A tryptophan, its broad indole ring projecting from a helix, was the most distinctive residue of the site studied on a BON domain-containing protein from Nitrospinaceae.

The target sequence, possibly a single domain of that protein, was: MNRKAGMVVALMLIFGLPVNAEAQEKRPPWRIMAEALTYLHGVPEVAWVKFEDHKVLIGWRGMPRKFARINKTAARNAAHALHSEVTVYSLPAEQTSLKEGEEESYLCKTVANPHEIVESNCR

The starting design, a 71-residue minibinder, was: MIISREKALKLVERLKDKIIDLDISPGIEKIAIITKQGSIFPVKVGEDEYELFLFTKNKELLEKIEKILNE

Predicted complex (target, then binder):
């Protein structure tokens, strides 16, 4: 009886199945959003942009008057391009991540789906 | 623009004094280089091919990137 070969073959088949077709057909969400939001590099007050799965972080130099409008517009554009809900955060440029743990640490955020802004505290 | 993995990693090394956040995904599928002058994303599109995605109009940073890539 060849039980050792059976176990190895079964393991290989399981590991071989899930990986390839779906990943090759679809661009990752961050790239779809990045392509849709390329225009942000033309905004002088935007220091940097950071793309994560269904999230965008915009780092701002100072407090420009129109950062709230740009945040909301970015959320609508990203959600439209992704065909899915997106959250866009505005941060001071020196803060490169959302605060870990319990308390939200950002200037404002907008949640949008492809049809509308779902919520926003960007005024 | 398509660059090699070596060039993509060279950008990380040569920009380290400007980098305020760095994220390298497993298998080096994406590199997120965050600076106060903009964001730079080398993204793997082939075996040794990275598409360079730039979120900056800062001329100093763009000139430095060009210099690094042409060495």

All structures and outcomes described here were computed, and none was measured. Each variant was made from the best design so far, and its replacements were carried forward only if they improved the prediction.

## Variant 1: D21A and S39P

Against the starting design, D21A with S39P was predicted to give a poorer binder. The binder's first strand lost a charge, and its third gained a proline, which generally suits strands badly. Neither design could be placed reliably on the target, so contacts offered no explanation.

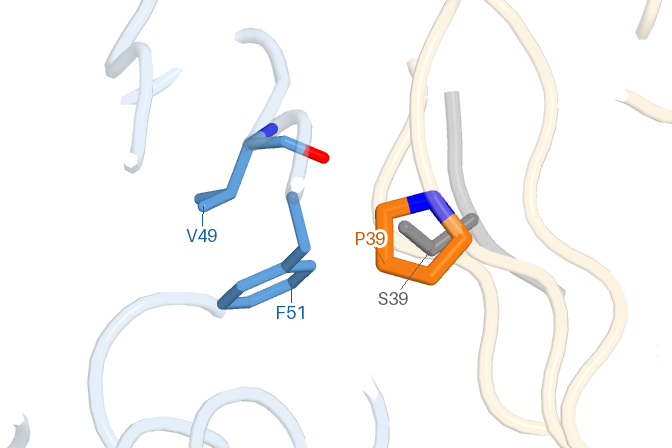
S39P is shown near target Val49 and Phe51, with the old binder laid onto the new pose, the old side chain gray, the new one orange and target residues blue. The close-ups each come from a single predicted structure, whose polar contacts are dashed; only those that persist from model to model count as bonds in the text.

## Variant 2: F53N and L54Y

With F53N and L54Y, the binder was expected to bind less strongly than the starting design. Two hydrophobic residues of its fourth strand became more polar, but its position remained too uncertain to reveal a cause.

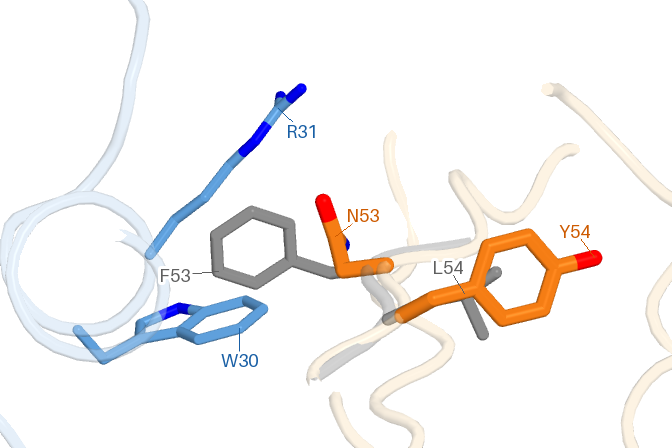
F53N and L54Y are shown near target Trp30 and Arg31, with the old binder laid onto the new pose.

## Variant 3: I20V and F55T

For I20V with F55T, expected binding was weaker than that of the starting design. Both replacements removed hydrophobic bulk, from the first and fourth strands respectively. Again no dependable pose emerged, and the starting design was retained.

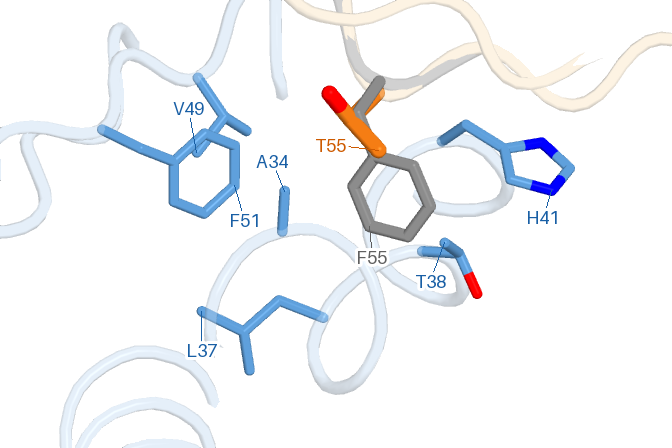
F55T is shown near target Leu37, Thr38 and Phe51, with the old binder laid onto the new pose.

## Variant 4: D23E and A32N

For D23E with A32N, predicted binding rose sharply. The binder now took a defined position, in which Glu23 on its first strand formed a salt bridge with target Lys50, despite the nearby negative charge of target Glu52. Asn32, on the binder's second strand, made no persistent contact. The longer reach of glutamate may have helped, although neither replacement was tested alone. Both were carried forward in the best design so far.

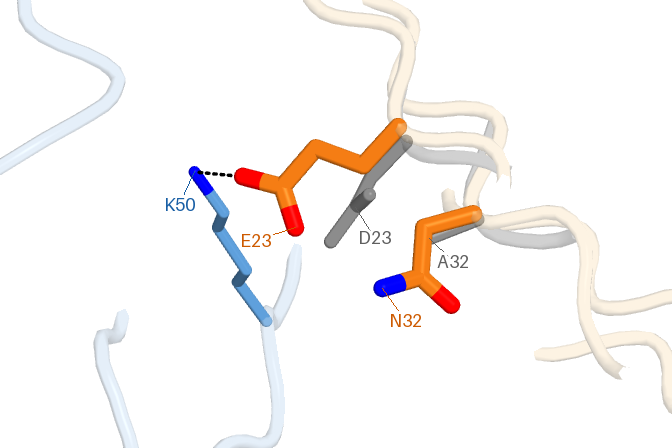
D23E and A32N are shown with target Lys50.

## Variant 5: R5K and K57R

The binder carrying R5K and K57R was a weaker predicted hit than variant 4. Position 5, in its first helix, had no lasting contact with either side chain in place. In a binder loop, Lys57 had rested against target His41, whereas Arg57 also hydrogen-bonded to that histidine and reached target Gly42. These added contacts did not explain the decline.

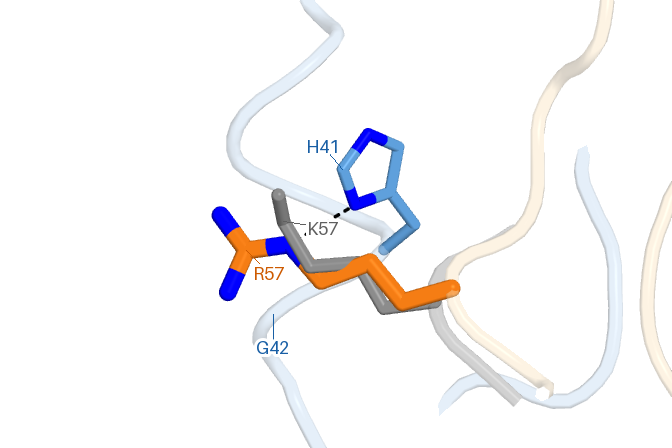
K57R is shown with target His41 and Gly42.

## Variant 6: V43H and K57T

The V43H and K57T variant was modelled as binding less tightly than variant 4. On the binder's third strand, His43 kept the valine's contact with target Trp30 and added target Arg31, while binder Lys30 gained a hydrogen bond to the backbone of target Phe51. However, the short Thr57 only grazed target His41. That loss, or the greater polarity at binder position 43, may have outweighed the gains.

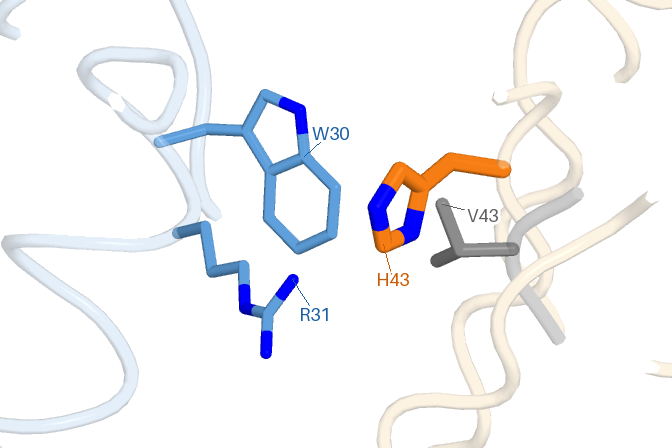
V43H is shown with target Trp30 and Arg31.

## Variant 7: F41Y and F55V

Against the best design so far, F41Y with F55V was predicted to give a much poorer binder. Binder Phe41, on the third strand, had lain against target Trp30 and Phe51, while binder Phe55 had nestled among target Ala34, Leu37, Thr38, Leu40, His41, Val49 and Phe51. The variant had no reliable pose. Valine may have underfilled this largely nonpolar surface, or the tyrosine hydroxyl may have been costly to bury.

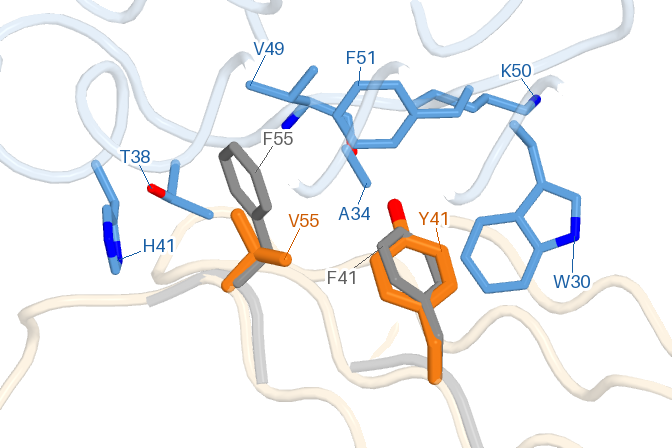
F41Y and F55V are overlaid on the earlier pose near target Trp30, Ala34, Thr38 and Phe51.

## Variant 8: E23Y and S39D

With E23Y and S39D, the binder was expected to bind far less strongly than variant 4. Tyrosine could not reproduce the salt bridge from binder Glu23 to target Lys50. Aspartate introduced a charge where binder Ser39 had hydrogen-bonded to the backbone of target Val49. Either change could explain why the binder's placement became uncertain.

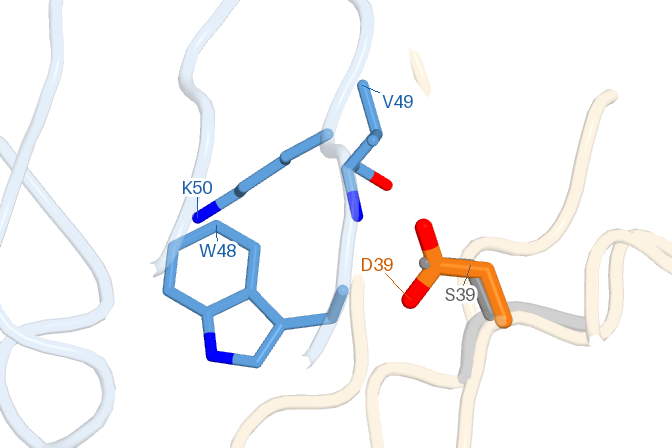
S39D is overlaid on the earlier pose near target Trp48, Val49 and Lys50.

## Variant 9: D21E and V43T

For D21E with V43T, expected binding was far weaker than that of variant 4. Binder Asp21 had formed a salt bridge with target Lys50 and touched target Thr96, while binder Val43 had met target Trp30. Conservative as both replacements were, no credible pose remained. The longer acid may have fitted badly, or the threonine hydroxyl may have been unsuited to the indole surface.

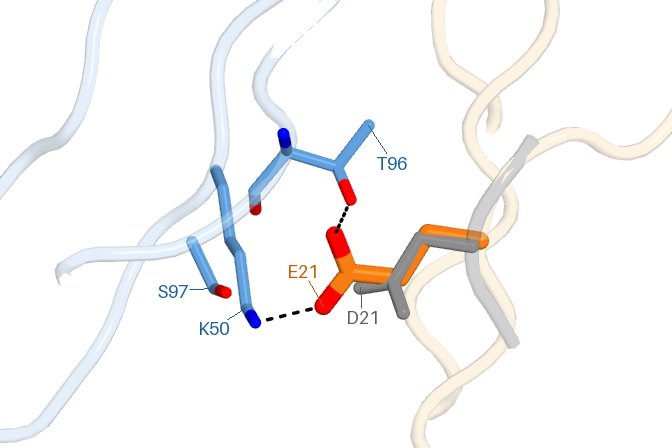
D21E is shown with target Lys50, Thr96 and Ser97.

## Variant 10: K30I and S39D

For K30I with S39D, predicted binding fell steeply from that of variant 4. Lys30, in a binder loop, had leaned on target Trp30, and binder Ser39 had bonded to the target backbone. The variant could not be positioned with confidence. A second large loss involving S39D cast suspicion on aspartate, although branched isoleucine might also have substituted poorly for flexible lysine.

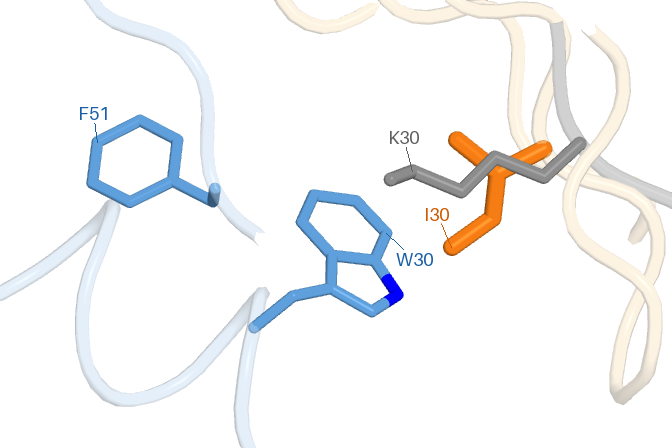
K30I is overlaid on the earlier pose near target Trp30 and Phe51.

## Variant 11: S39N and F41W

The binder carrying S39N and F41W was a much weaker predicted hit than variant 4. Both replacements enlarged third-strand residues, one at the backbone of target Val49 and the other against target Trp30 and Phe51. Crowding was a plausible cause, but there was no trustworthy pose in which to check it.

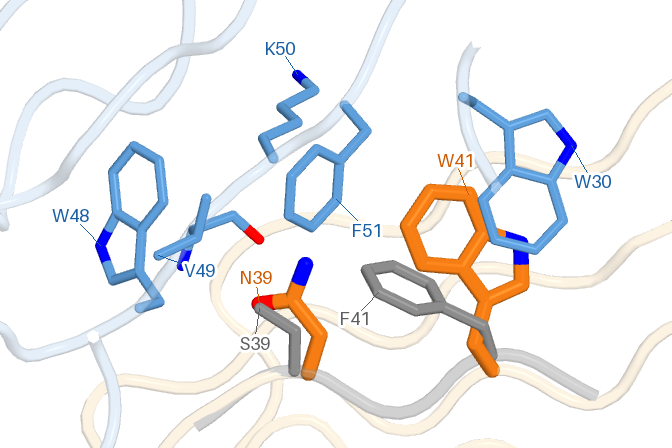
S39N and F41W are overlaid on the earlier pose near target Trp30, Trp48, Val49 and Phe51.

## Variant 12: D21Q and F53M

The D21Q and F53M variant was modelled as binding far less tightly than variant 4. Glutamine removed a charge that had paired with target Lys50, and methionine replaced a ring that had covered target Ala34 and Glu35. The binding geometry became uncertain, perhaps through either loss or both.

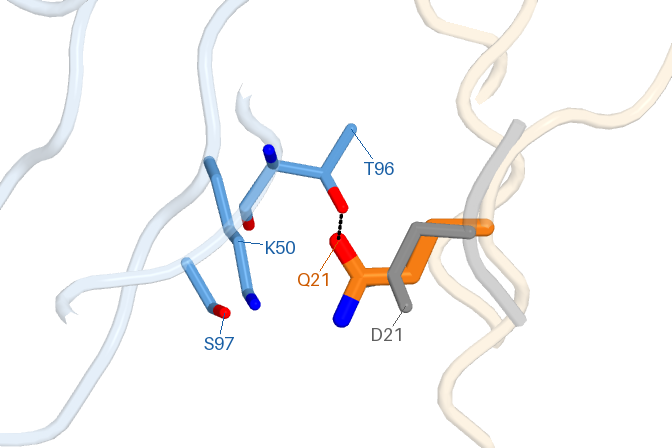
D21Q is shown with target Lys50, Thr96 and Ser97.

## Variant 13: P26E and K57R

Against the best design so far, P26E with K57R was predicted to give a much better binder. Neither proline nor glutamate at binder loop position 26 held a steady contact, while Arg57 extended the lysine's contact with target His41 to Gly42. Elsewhere, binder Glu23 and Asn32 settled against target Lys50, and Asn32 hydrogen-bonded to the backbone of target Phe51, although binder Phe55 lost touch with target His41.

Because K57R had accompanied a decline in variant 5, arginine alone was an insufficient explanation. Replacing proline may have let the neighbouring strands adjust, or R5K may earlier have masked a benefit. Both P26E and K57R were carried forward.

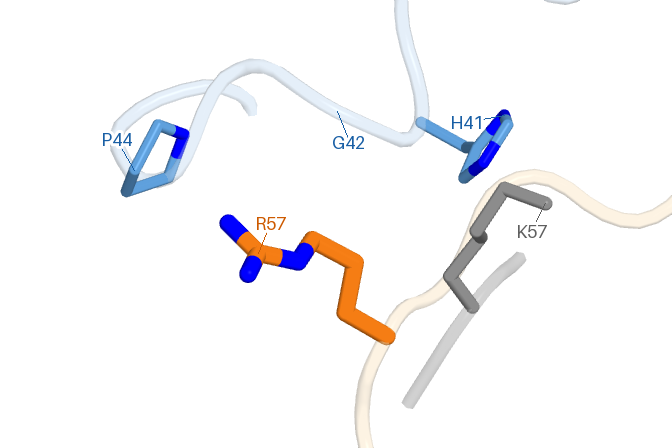
K57R is shown with target His41, Gly42 and Pro44.

## Variant 14: E23G and S39A

With E23G and S39A, the binder was expected to bind far less strongly than variant 13. Glycine removed the side chain paired with target Lys50. Alanine removed the hydroxyl of binder Ser39, a residue that had touched target Trp48 and bonded to the backbone of target Val49. The absence of a settled pose suggested that at least one of these polar groups helped to orient the binder.

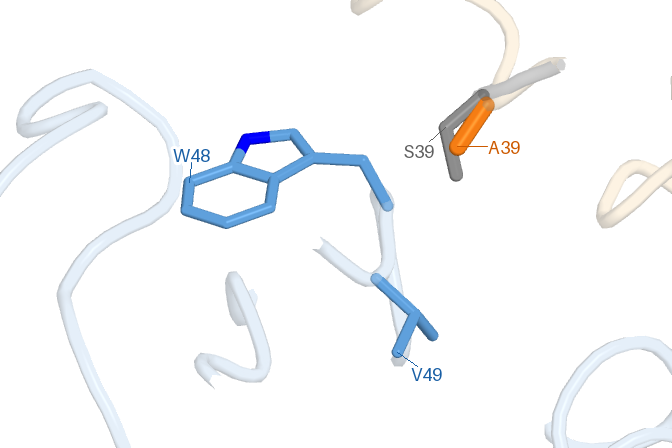
S39A is overlaid on the earlier pose near target Trp48 and Val49.

## Variant 15: F41I and F55L

For F41I with F55L, expected binding was far weaker than that of variant 13. Together the two rings had covered target Trp30, Ala34, Leu37, Thr38, Val49 and Phe51. Their smaller aliphatic substitutes supported no reliable placement, suggesting that size or ring shape mattered beyond hydrophobicity at one or both positions.

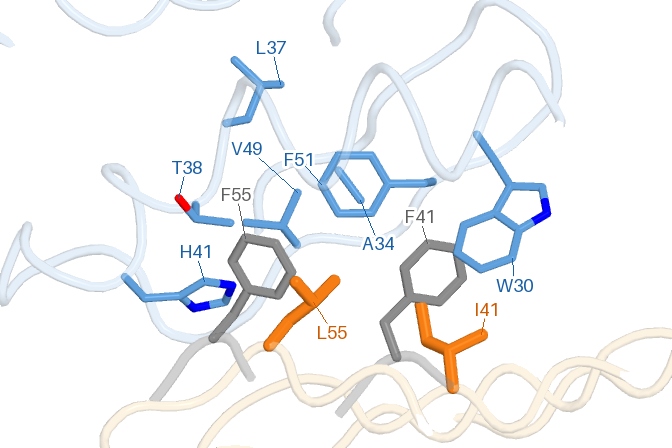
F41I and F55L are shown with target Trp30, Ala34, Leu37, Val49 and Phe51.

## Variant 16: E23A and V43W

For E23A with V43W, predicted binding fell far below that of variant 13. Binder Trp43 kept the valine's contacts with target Trp30 and Arg31 and added target Ala34, but binder Ala23 no longer engaged target Lys50. Binder Asn32 also left Lys50, and its hydrogen bond to the backbone of target Phe51 gave way to one from binder Lys30. Binder Ser39 parted from target Trp48. Extra contact with the target's helix apparently could not offset a looser fit along its strand.

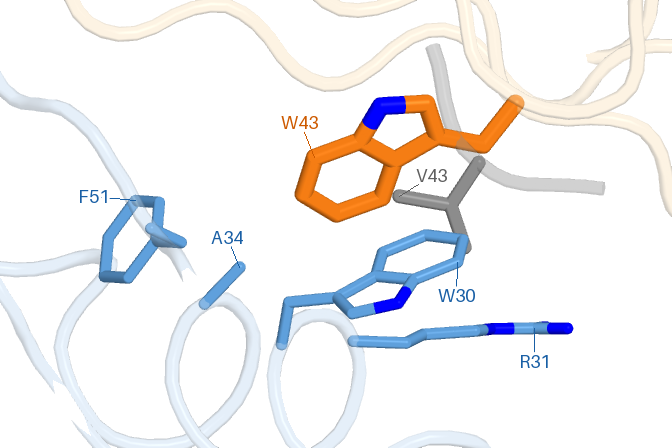
V43W is shown with target Trp30, Arg31, Ala34 and Phe51.

## Variant 17: S39M and R57E

The binder carrying S39M and R57E was a much weaker predicted hit than variant 13. Methionine put a long nonpolar chain in the serine's place beside target Trp48 and Val49, while glutamate reversed the charge next to target His41 and Gly42. Either might have caused the loss of a well-defined pose.

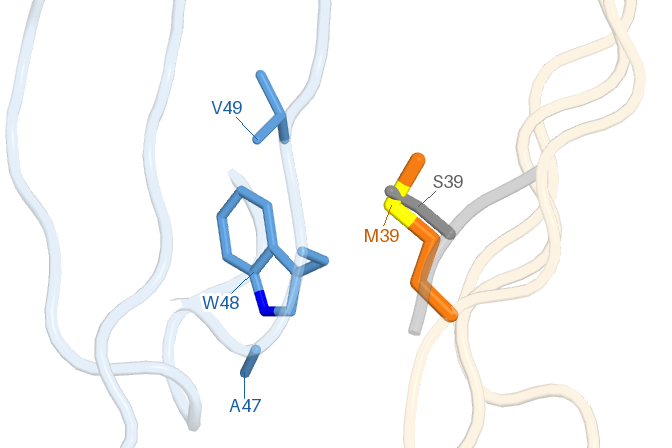
S39M is shown with target Ala47, Trp48 and Val49.

## Variant 18: E23P and F41A

The E23P and F41A variant was modelled as binding far less tightly than variant 13. Proline removed a salt bridge to target Lys50 and may have distorted the binder's first strand. Alanine removed the ring that had met target Trp30, Ala34 and Phe51. No dependable pose remained, and the two effects could not be separated.

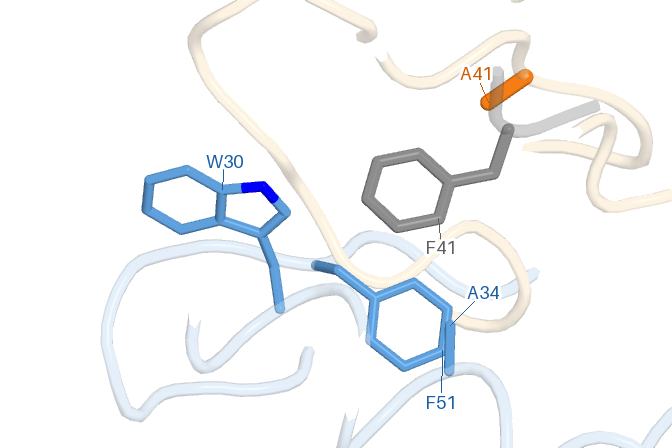
F41A is overlaid on the earlier pose near target Trp30, Ala34 and Phe51.

## The final design and the target's preferences

Variant 13 was the best design overall. It carried D23E, P26E, A32N and K57R and was predicted to bind far better than the starting design, with a confidently modelled interface.

Its sequence was: MIISREKALKLVERLKDKIIDLEISEGIEKINIITKQGSIFPVKVGEDEYELFLFTRNKELLEKIEKILNE

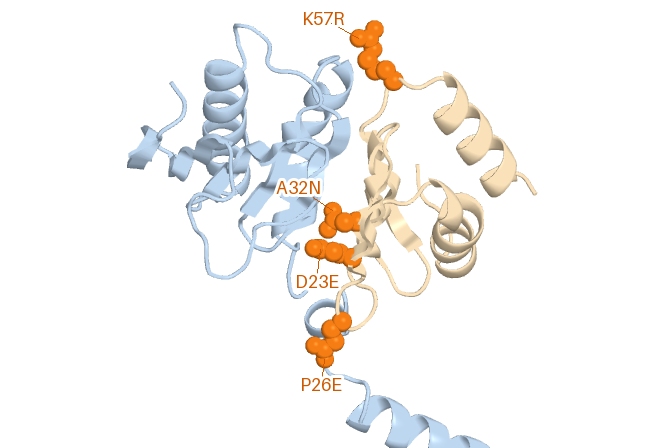
The final complex is shown with the target pale blue, the binder pale orange and the side chains that differ from the start as orange spheres.

The predictions favored an aromatic centre, with phenylalanines at binder positions 41 and 55 covering the surface formed by target Trp30, Ala34, Leu37, Thr38, Val49 and Phe51. Around them, binder Lys30, Val43, Val45 and Phe53 lay along the target's helix, binder Glu51 paired with target Arg31, and the long side chain of binder Arg57 reached target His41 and Gly42.

Along the target's strand, they favored acidic partners for Lys50, namely aspartate at binder position 21 and glutamate at 23. They also favored small, neutral polar residues near the target backbone, with binder Ser39 bonding to target Val49 and binder Asn32 to target Phe51. Binder Ile34 added nonpolar contact with target Trp48 and Lys50, as binder Ile20 did with target Thr96.

The predictions disfavored every variant that replaced binder Phe41, Phe53, Phe55, Asp21, Glu23, Ser39 or Val43, even conservatively, or that put threonine or glutamate at position 57. Because replacements always came in pairs, these preferences were inferences and did not establish the cost of any single change. Added contacts alone did not ensure better predicted binding, which was highest when the aromatic centre and the polar contacts along the strand were present together.